Interviewer: The target is a HicB-like antitoxin domain-containing protein from Cyanophyceae: MKWRVILEPDPETSEWAIWCPELPGCTSAGVTQEEALNNIREAIKLYLQPDTIQLLPGAVIREVMLG

The starting antibody Fv, numbered sequentially along each chain, is: VH: QVQLQESGPGLVKPSETLSLTCTVSGGSISINTVRWGWIRQPPGKGLEWIGSISYKGRAIYNPSLKSRVTISVDTSKNQFSLKMNSMTAADTAVYYCARLERLFRGDPGGPFSYAIDYWGQGTLVTVSS VL: QSALTQPPSVSGAPGQRVAISCTGSSANIIFGGGVHWYQQLPRTAPKLLIYGNSNRASGVPDRFSGSQSGTSASLVITGLQPEDEADYFCQSYDSSLKAKVFGTGTKVTVL

Backbone model:
């Protein structure tokens, strides 16, 4: 699966900010573009991890497929 | 909730070195999207940025103070520190440790420049002869 | 000689509107990556109020708003309340000084 990411140089620190626009709040940084890219891969993996869900009595989990 | 606490001496003699430590609790110091910083405020006056450091040890400093300031980080203790040489009466101030984070403009916009989203309580340092 | 200049004080009665200016330069207001505002209640540490010119930090009431125009930024408090009595500081990055810079500070007094 591919995710778009945006890299922006930071003039204050001379480092790179990186974020995934389709995943709000999924951000990282790096001293180089390559480091920032490596770091955002880990941030995306963490962002997409399933949360632990506690269900009220009678609630059920189901899954749906999207085209 | 992240909390920051300064520790160190409240009194420093002229020409001596100030040494302060900030202990981070409620969260890890090892976050690649934040920086850890020091700001000071002379009594009854405004704020002055001293510098910041990443958890990997890359520091940046206010150029006006750079010649006498060192910021360091010890990730094993979840702490970062400030040393400031050649203290004078003009350095009497409340010293704050802080977390700096880049906050977002919104979708698809990128983050703004670093803002200070957590401040320590501050510690008064008096330079007295 | 501060890179960001604020009025020393402003005052208003409860319920009124007050505005605080932050005047700088293109290096710090336009190209500084956003103007941030901090509230410092008496004898406490500052806290983040507004970031990136106009965005409220978490938990900040709607009566606080920020804006930027030209080489100036502004913080506006509507519906002024007694607990708003504090010092307010703007802050940005100054590309000429290569430093974070804070405004001179404004004391808001509620009459």
């Amino acid at each position: 699966m591919k995710w778009r990411v945006i890299l922006e140089p930071d003039p204050e620190t001379s480092e790179w900010a990186i974020w995934c626009p389709e995943l709000p709040g999924c951000t990282s940084a790096g001293v180089t573009q390559e480091e920032a890219l490596n770091n955002i891969r880990e941030a995306i993996k963490l962002y997409l991890q399933p949360d632990t869900i506690q269900l009220l009595p009678g609630a059920v989990i189901r899954e749906v497929m999207l085209g | 909730q992240v909390q920051l606490q300064e520790s160190g001496p409240g009194l420093v003699k002229p020409s001596e070195t100030l040494s302060l430590t900030c202990t981070v609790s409620g969260g890890s110091i090892s976050i690649n999207t934040v920086r850890w910083g020091w700001i000071r405020q002379p009594p009854g006056k405004g704020l002055e940025w001293i510098g910041s450091i990443s958890y990997k040890g890359r520091a940046i400093y206010n150029p006006s103070l750079k010649s006498r300031v060192t910021i360091s980080v010890d990730t094993s203790k979840n702490q970062f520190s400030l040393k400031m040489n050649s203290m004078t009466a003009a350095d009497t101030a409340v010293y704050y440790c802080a977390r700096l984070e880049r906050l977002f403009r919104g979708d698809p916009g990128g983050p703004f420049s670093y803002a200070i989203d957590y401040w320590g309580q501050g510690t008064l340092v008096t330079v007295s002869s | 000689q501060s890179a960001l200049t604020q009025p020393p004080s402003v005052s208003g009665a409860p319920g009124q509107r007050v505005a605080i200016s932050c005047t700088g330069s293109s290096a710090n207001i336009i190209f500084g990556g956003g103007v941030h505002w901090y509230q410092q209640l008496p004898r406490t540490a500052p806290k983040l109020l507004i970031y990136g010119n106009s965005n409220r930090a978490s938990g900040v009431p709607d009566r606080f708003s920020g804006s930027q125009s030209g080489t100036s930024a502004s913080l506006v408090i509507t519906g002024l309340q007694p607990e708003d009595e504090a010092d307010y500081f703007c802050q940005s990055y100054d590309s000429s000084l290569k430093a974070k810079v804070f405004g001179t500070g404004t004391k808001v007094t509620v009459l």

Designer: Every structure and effect here is predicted, with no binding measurements behind it.

Interviewer: What is the expected effect of heavy R35K with heavy D107P?

Designer: They are expected to diminish binding. Heavy R35 lies against target T13 and forms a salt bridge with E15, while heavy D107 only grazes target P21 and P24. The variant cannot be placed reliably. Lysine's shorter reach or proline's rigidity could be responsible, and we keep neither.

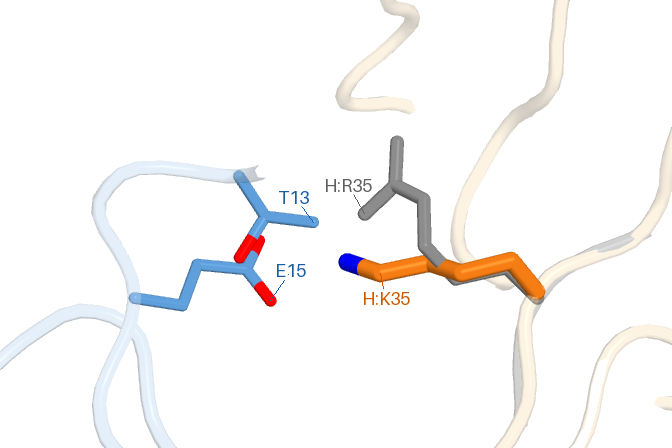
Heavy R35K near target T13 and E15, overlaid on the earlier pose, with the old side chain gray, the new orange and target residues blue. Dashes in these pictures mark polar contacts in a single prediction; some don't hold up in repeat predictions, and the text doesn't count them.

Interviewer: Does light Y93K reduce the hold on the target?

Designer: Yes, the predicted hold is reduced. The tyrosine in CDR-L3 rests against target E12, and with lysine the docking becomes uncertain. A positive charge beside glutamate sounds attractive, but the ring's broad surface may matter more.

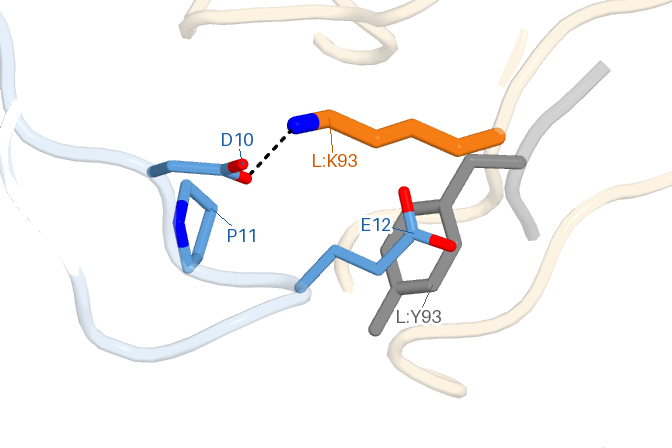
Light Y93K beside target D10, P11 and E12.

Interviewer: What's heavy P108R likely to do?

Designer: Likely enhance binding. This CDR-H3 position keeps its backbone hydrogen bond to target W19, while arginine adds packing against P21 and E22 and a salt bridge to E22. Heavy R102 also gains a bridge to target E8. These gains apparently outweigh the nearby positive charge of target R4. This becomes the working design.

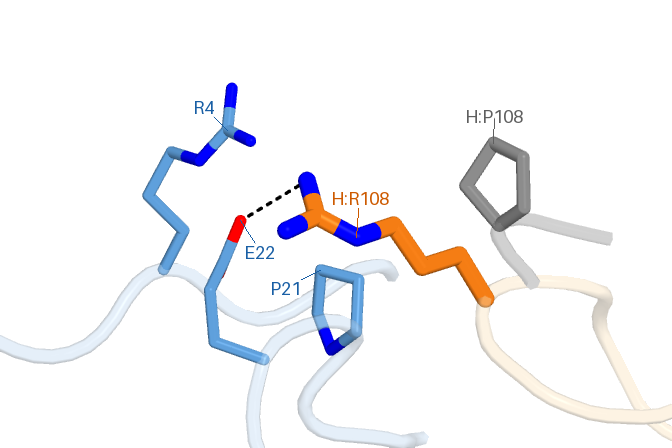
Heavy P108R among target R4, P21 and E22.

Interviewer: What should we expect from heavy D107F with heavy Y114H?

Designer: Much weaker predicted binding. A marginal aspartate becomes a bulky ring, and the tyrosine against target T13 becomes a smaller histidine. No dependable pose emerges, so the contacts cannot tell us which mutation hurts.

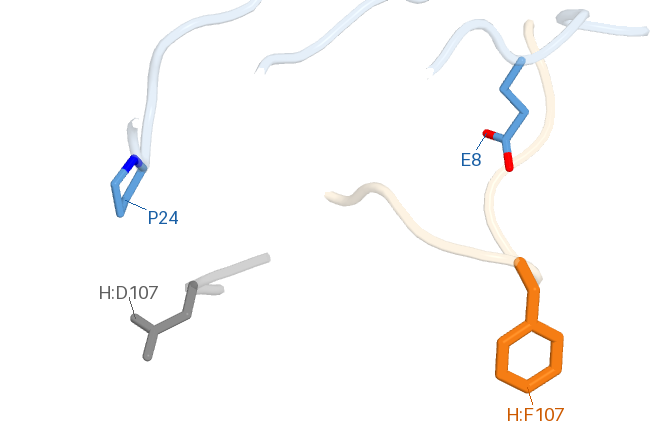
Heavy D107F near target E8 and P24, overlaid on the earlier pose.

Interviewer: Do heavy R102Y, F104W and Y114R together loosen the hold?

Designer: No, the predicted hold becomes much firmer. Heavy Y102 gives up salt bridges to target E8 and D10, but hydrogen-bonds to D10 and packs against D10 and A17. Heavy F104 touched target G25 and T27; the larger tryptophan spans W19, P24 and T27. Heavy R114 trades packing at target T13 for bridges to D10 and E15, although heavy R58 loses its own bridge to E15.

My inference is that the loop now matches charge to the acidic patch and rings to the neighboring surface. All three enter the working design, and they share the credit.

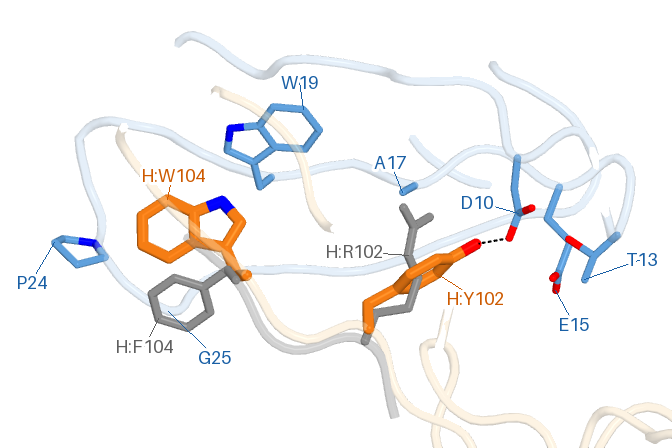
Heavy R102Y and F104W with target D10, T13, E15, A17, W19, P24 and G25.

Interviewer: What are heavy T33S and Y102H likely to do?

Designer: Likely diminish binding sharply. Serine lacks threonine's methyl group and keeps target S28 but loses T27. Histidine scarcely reaches target D10 and A17, and heavy K56 loses its bridge to target E35. New polar contacts elsewhere apparently cannot compensate.

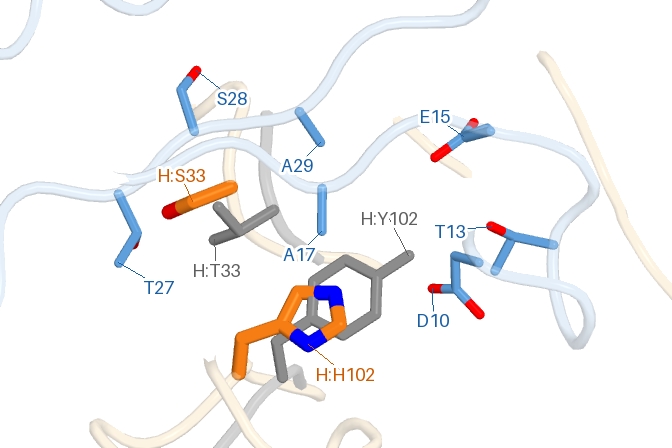
Heavy Y102H and T33S with target D10, T13, E15, A17, T27, S28 and A29.

Interviewer: What is expected of heavy Y102M, W104F and R108Y?

Designer: Essentially no effect on predicted binding. Methionine keeps target A17 but loses D10, phenylalanine keeps W19 and T27 but loses P24, and heavy R114 lets go of target E15. Meanwhile heavy R108, which has no persistent contact in this working design, becomes a tyrosine that touches target P21 and hydrogen-bonds to E22. Gains may offset losses, and the working design stays.

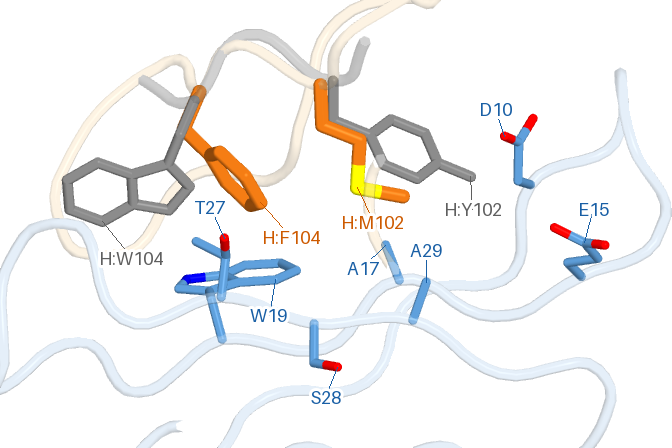
Heavy W104F and Y102M with target D10, E15, A17, W19, T27, S28 and A29.

Interviewer: Does heavy R114Y with light Y93D reduce the hold?

Designer: Yes, greatly, in the prediction, and the binding position becomes unclear. The pair removes the arginine bridging target D10 and E15 and puts a negative charge where a ring met target E12. Both plausibly clash with what an acidic patch needs.

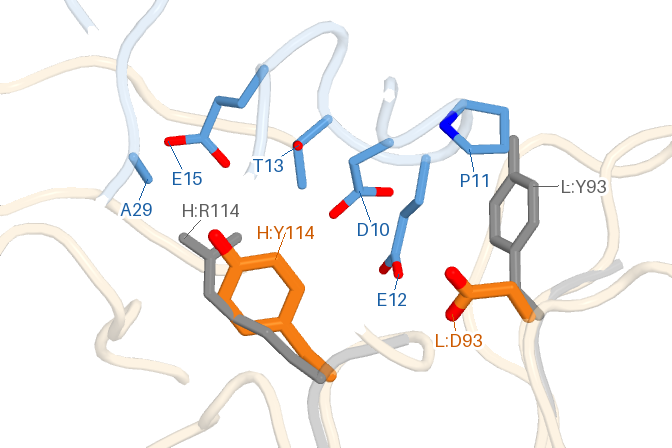
Heavy R114Y and light Y93D with target D10, P11, E12, T13, E15 and A29, overlaid on the earlier pose.

Interviewer: What's heavy T33H likely to do?

Designer: Likely nothing. Histidine in CDR-H1 preserves the packing against target T27 and S28 and adds a hydrogen bond to the T27 backbone. An extra bond need not bring a net gain, perhaps because polar groups must shed water to form it. Threonine stays.

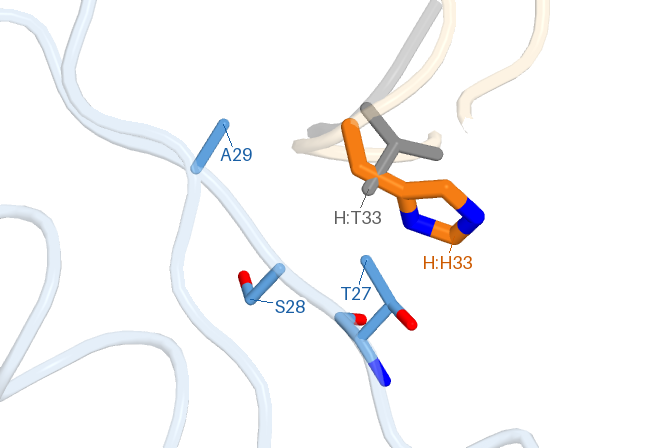
Heavy T33H beside target T27, S28 and A29.

Interviewer: How should heavy R58N, heavy G109M and light K100Y affect binding?

Designer: They are expected to diminish it severely. Heavy R58 hydrogen-bonds to the backbone of target T13, heavy G109 brushes target W19, and light K100 bridges to target E12. The variant has no trustworthy placement. It drops two positive charges and adds bulk at a flexible glycine, so several causes are possible.

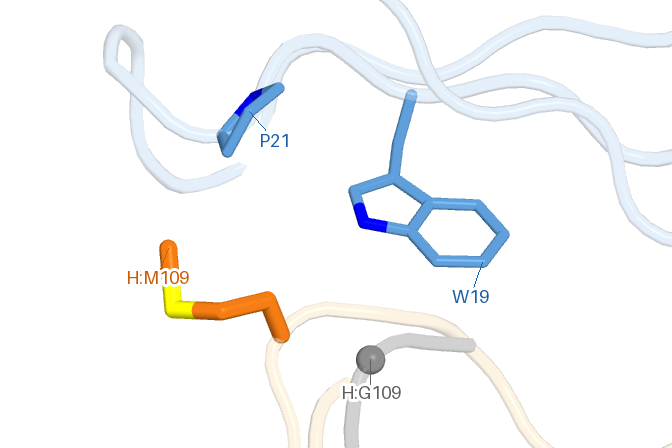
Heavy G109M near target W19 and P21.

Interviewer: Does light K100G alone weaken the hold?

Designer: Yes, the predicted hold is far weaker, with no settled pose. Glycine removes both the chain lying along target E12 and the charge pairing with it, and may loosen CDR-L3. This single mutation suggests that the lysine is an anchor.

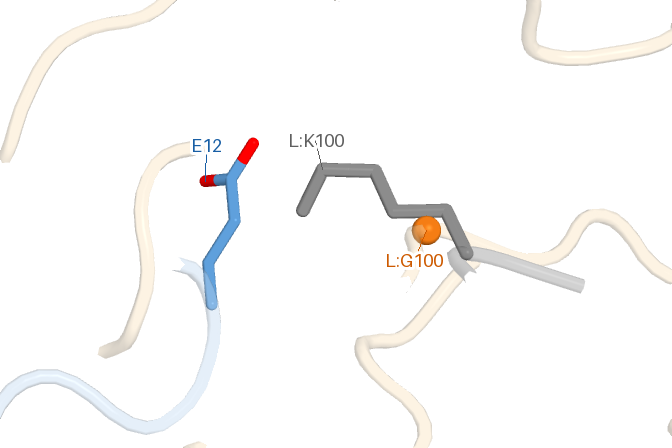
Light K100G beside target E12.

Interviewer: What's the likely result of heavy K56D?

Designer: Likely diminished binding. The CDR-H2 lysine bridges to E35 on a target helix, whereas aspartate is shorter, shares the glutamate's charge and finds no lasting partner. Heavy R58 also loses its bond to target T13.

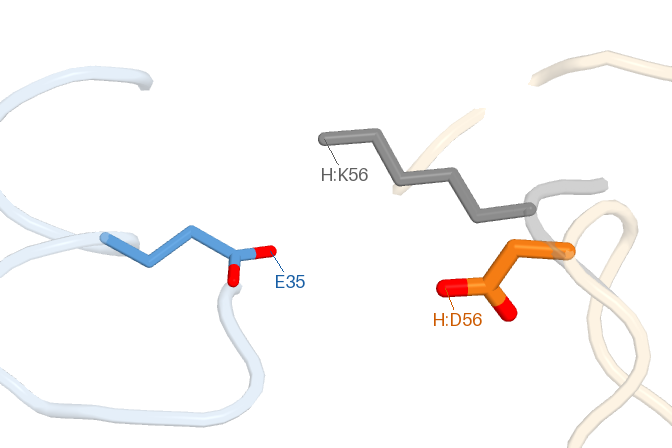
Heavy K56D near target E35.

Interviewer: What is the expected effect of heavy N32Y, G110L and R114A?

Designer: A large drop in predicted binding, with no convincing pose. Heavy N32 touches target N39 and heavy G110 skims target E8 and W19, so larger residues might crowd the interface. Alanine also cannot replace arginine's bridges to target D10 and E15. We cannot separate these effects.

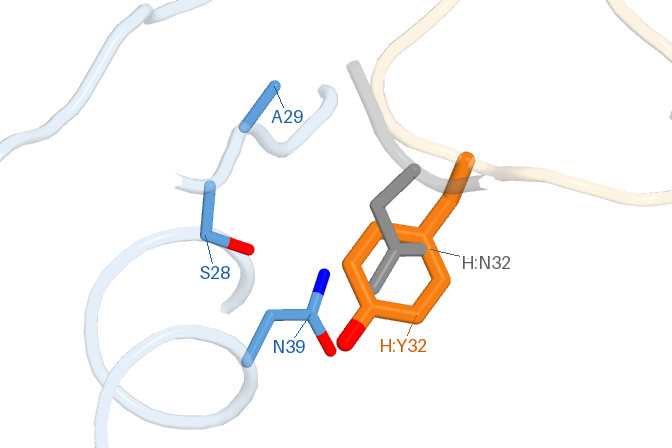
Heavy N32Y near target S28, A29 and N39.

Interviewer: Does heavy I60V with light I30A reduce the hold?

Designer: No, the modelled hold becomes firmer. Valine touches target T13 just as isoleucine did, and light position 30 has no stable contact either way, so direct contacts don't explain it. Elsewhere, heavy S113 gains a hydrogen bond to target E12, heavy R58 meets target V31, and heavy R108 regains its backbone bond to target W19. The smaller residues may let the loops settle. Both join the working design.

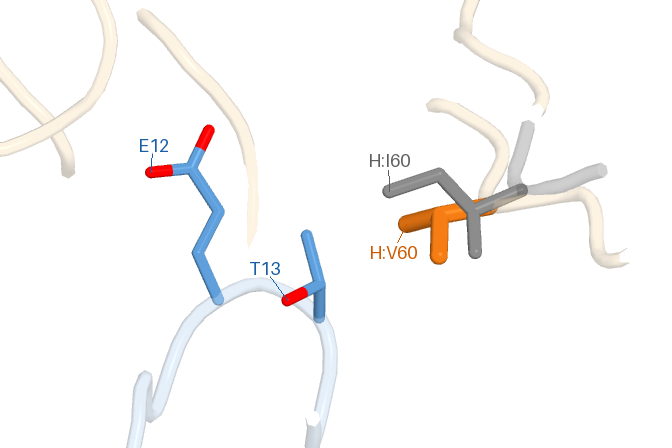
Heavy I60V near target E12 and T13.

Interviewer: What's heavy F112Y likely to do?

Designer: Likely nothing. Although this position is in CDR-H3, neither ring consistently touches the target, and the added hydroxyl finds no partner there. Phenylalanine stays.

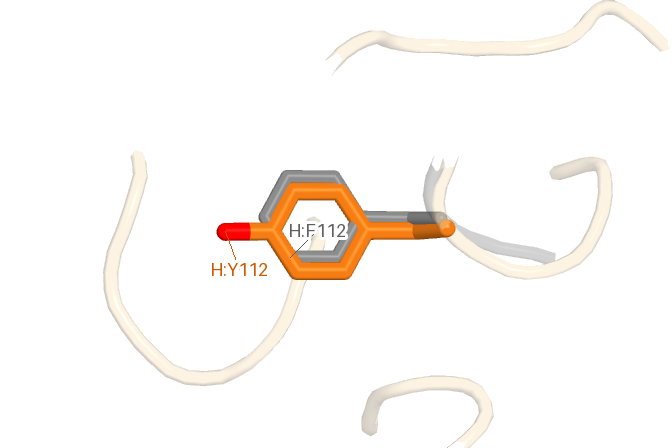
Heavy F112Y, with no target residue close enough to draw.

Interviewer: What do you expect from heavy N32G, R58L and S113W?

Designer: Greatly diminished predicted binding. Glycine loses target N39, leucine keeps V31 but cannot hydrogen-bond to the T13 backbone, and tryptophan trades the E12 hydrogen bond for packing against P11. Light F31 also loses target P11. The new nonpolar contacts seem a poor substitute for those bonds.

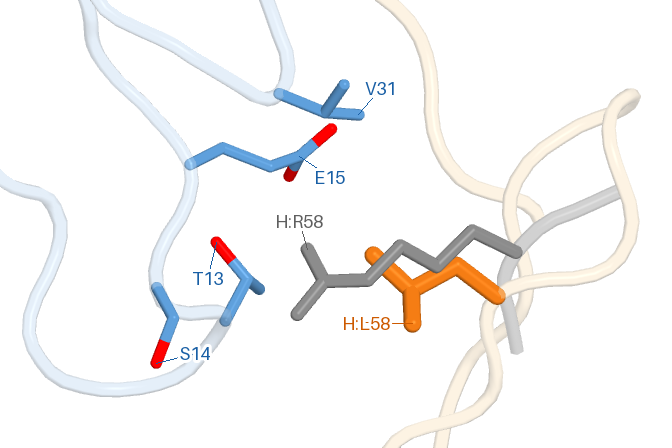
Heavy R58L with target T13, S14, E15 and V31.

Interviewer: Does light A57P reduce the hold?

Designer: No, the predicted hold is unaffected. This CDR-L2 position stays clear of the target with either residue, and we keep alanine.

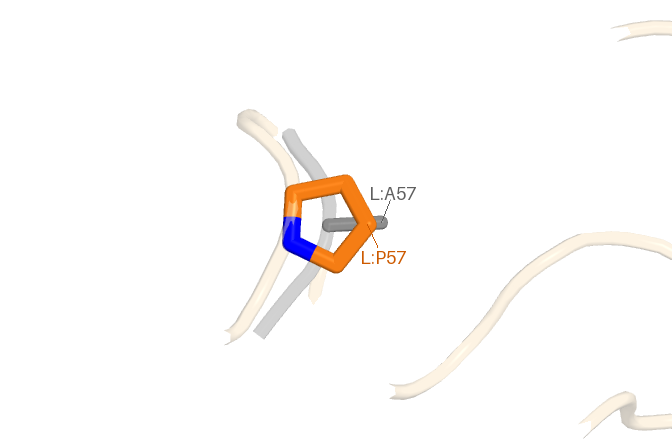
Light A57P, with no target residue close enough to draw.

Interviewer: What's heavy S113V likely to do?

Designer: Likely diminish binding. Valine has no hydroxyl to bond with target E12 and makes no lasting contact instead. Heavy R108 also loses its backbone bond to target W19, suggesting a shift along the loop. Serine stays.

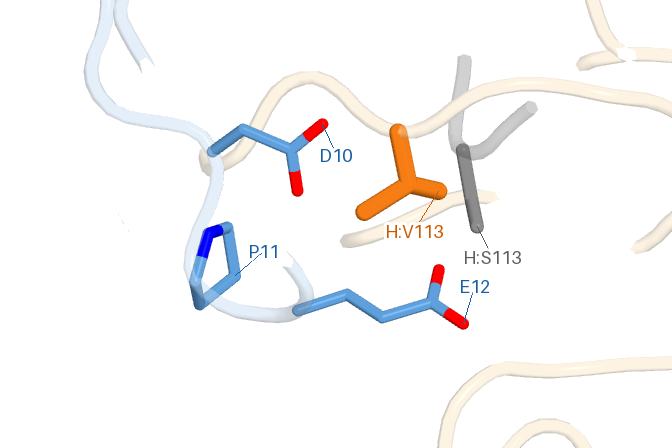
Heavy S113V beside target D10, P11 and E12.

Interviewer: Which design is best overall?

Designer: The one with heavy I60V, R102Y, F104W, P108R and Y114R, plus light I30A. It is predicted to bind far better than the start, with moderate confidence in its interface.

Its sequence is: VH: QVQLQESGPGLVKPSETLSLTCTVSGGSISINTVRWGWIRQPPGKGLEWIGSISYKGRAVYNPSLKSRVTISVDTSKNQFSLKMNSMTAADTAVYYCARLEYLWRGDRGGPFSRAIDYWGQGTLVTVSS VL: QSALTQPPSVSGAPGQRVAISCTGSSANIAFGGGVHWYQQLPRTAPKLLIYGNSNRASGVPDRFSGSQSGTSASLVITGLQPEDEADYFCQSYDSSLKAKVFGTGTKVTVL

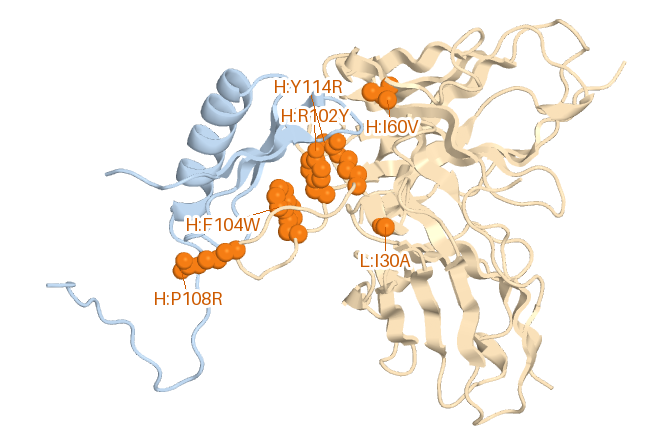
The final complex, with the target pale blue, the binder pale orange and side chains that differ from the start as orange spheres.

Interviewer: What does this target want from a binder?

Designer: The predictions favor positive side chains facing its acidic residues: light K100 at target E12, heavy K56 at E35, heavy R114 at D10 and E15, and heavy R108 at E22. Single mutations support K100, K56 and R108, while the case for R114, and for heavy R35 at target E15, rests on combinations.

Around target E12 they also favor the ring of light Y93 and the hydroxyl of heavy S113, with heavy R58 bonding to the T13 backbone. Target A17, W19 and T27 suit large aromatic or hydrophobic residues at heavy 102 and 104, with some freedom of choice.

Avoid negative charges facing the acidic residues, and avoid stripping away their hydrogen-bond partners. Be wary of bulk at heavy 107, 109 and 110, though it appears only alongside other mutations. Extra charge is not enough by itself, as light Y93K shows: the predictions favor matching shape as well.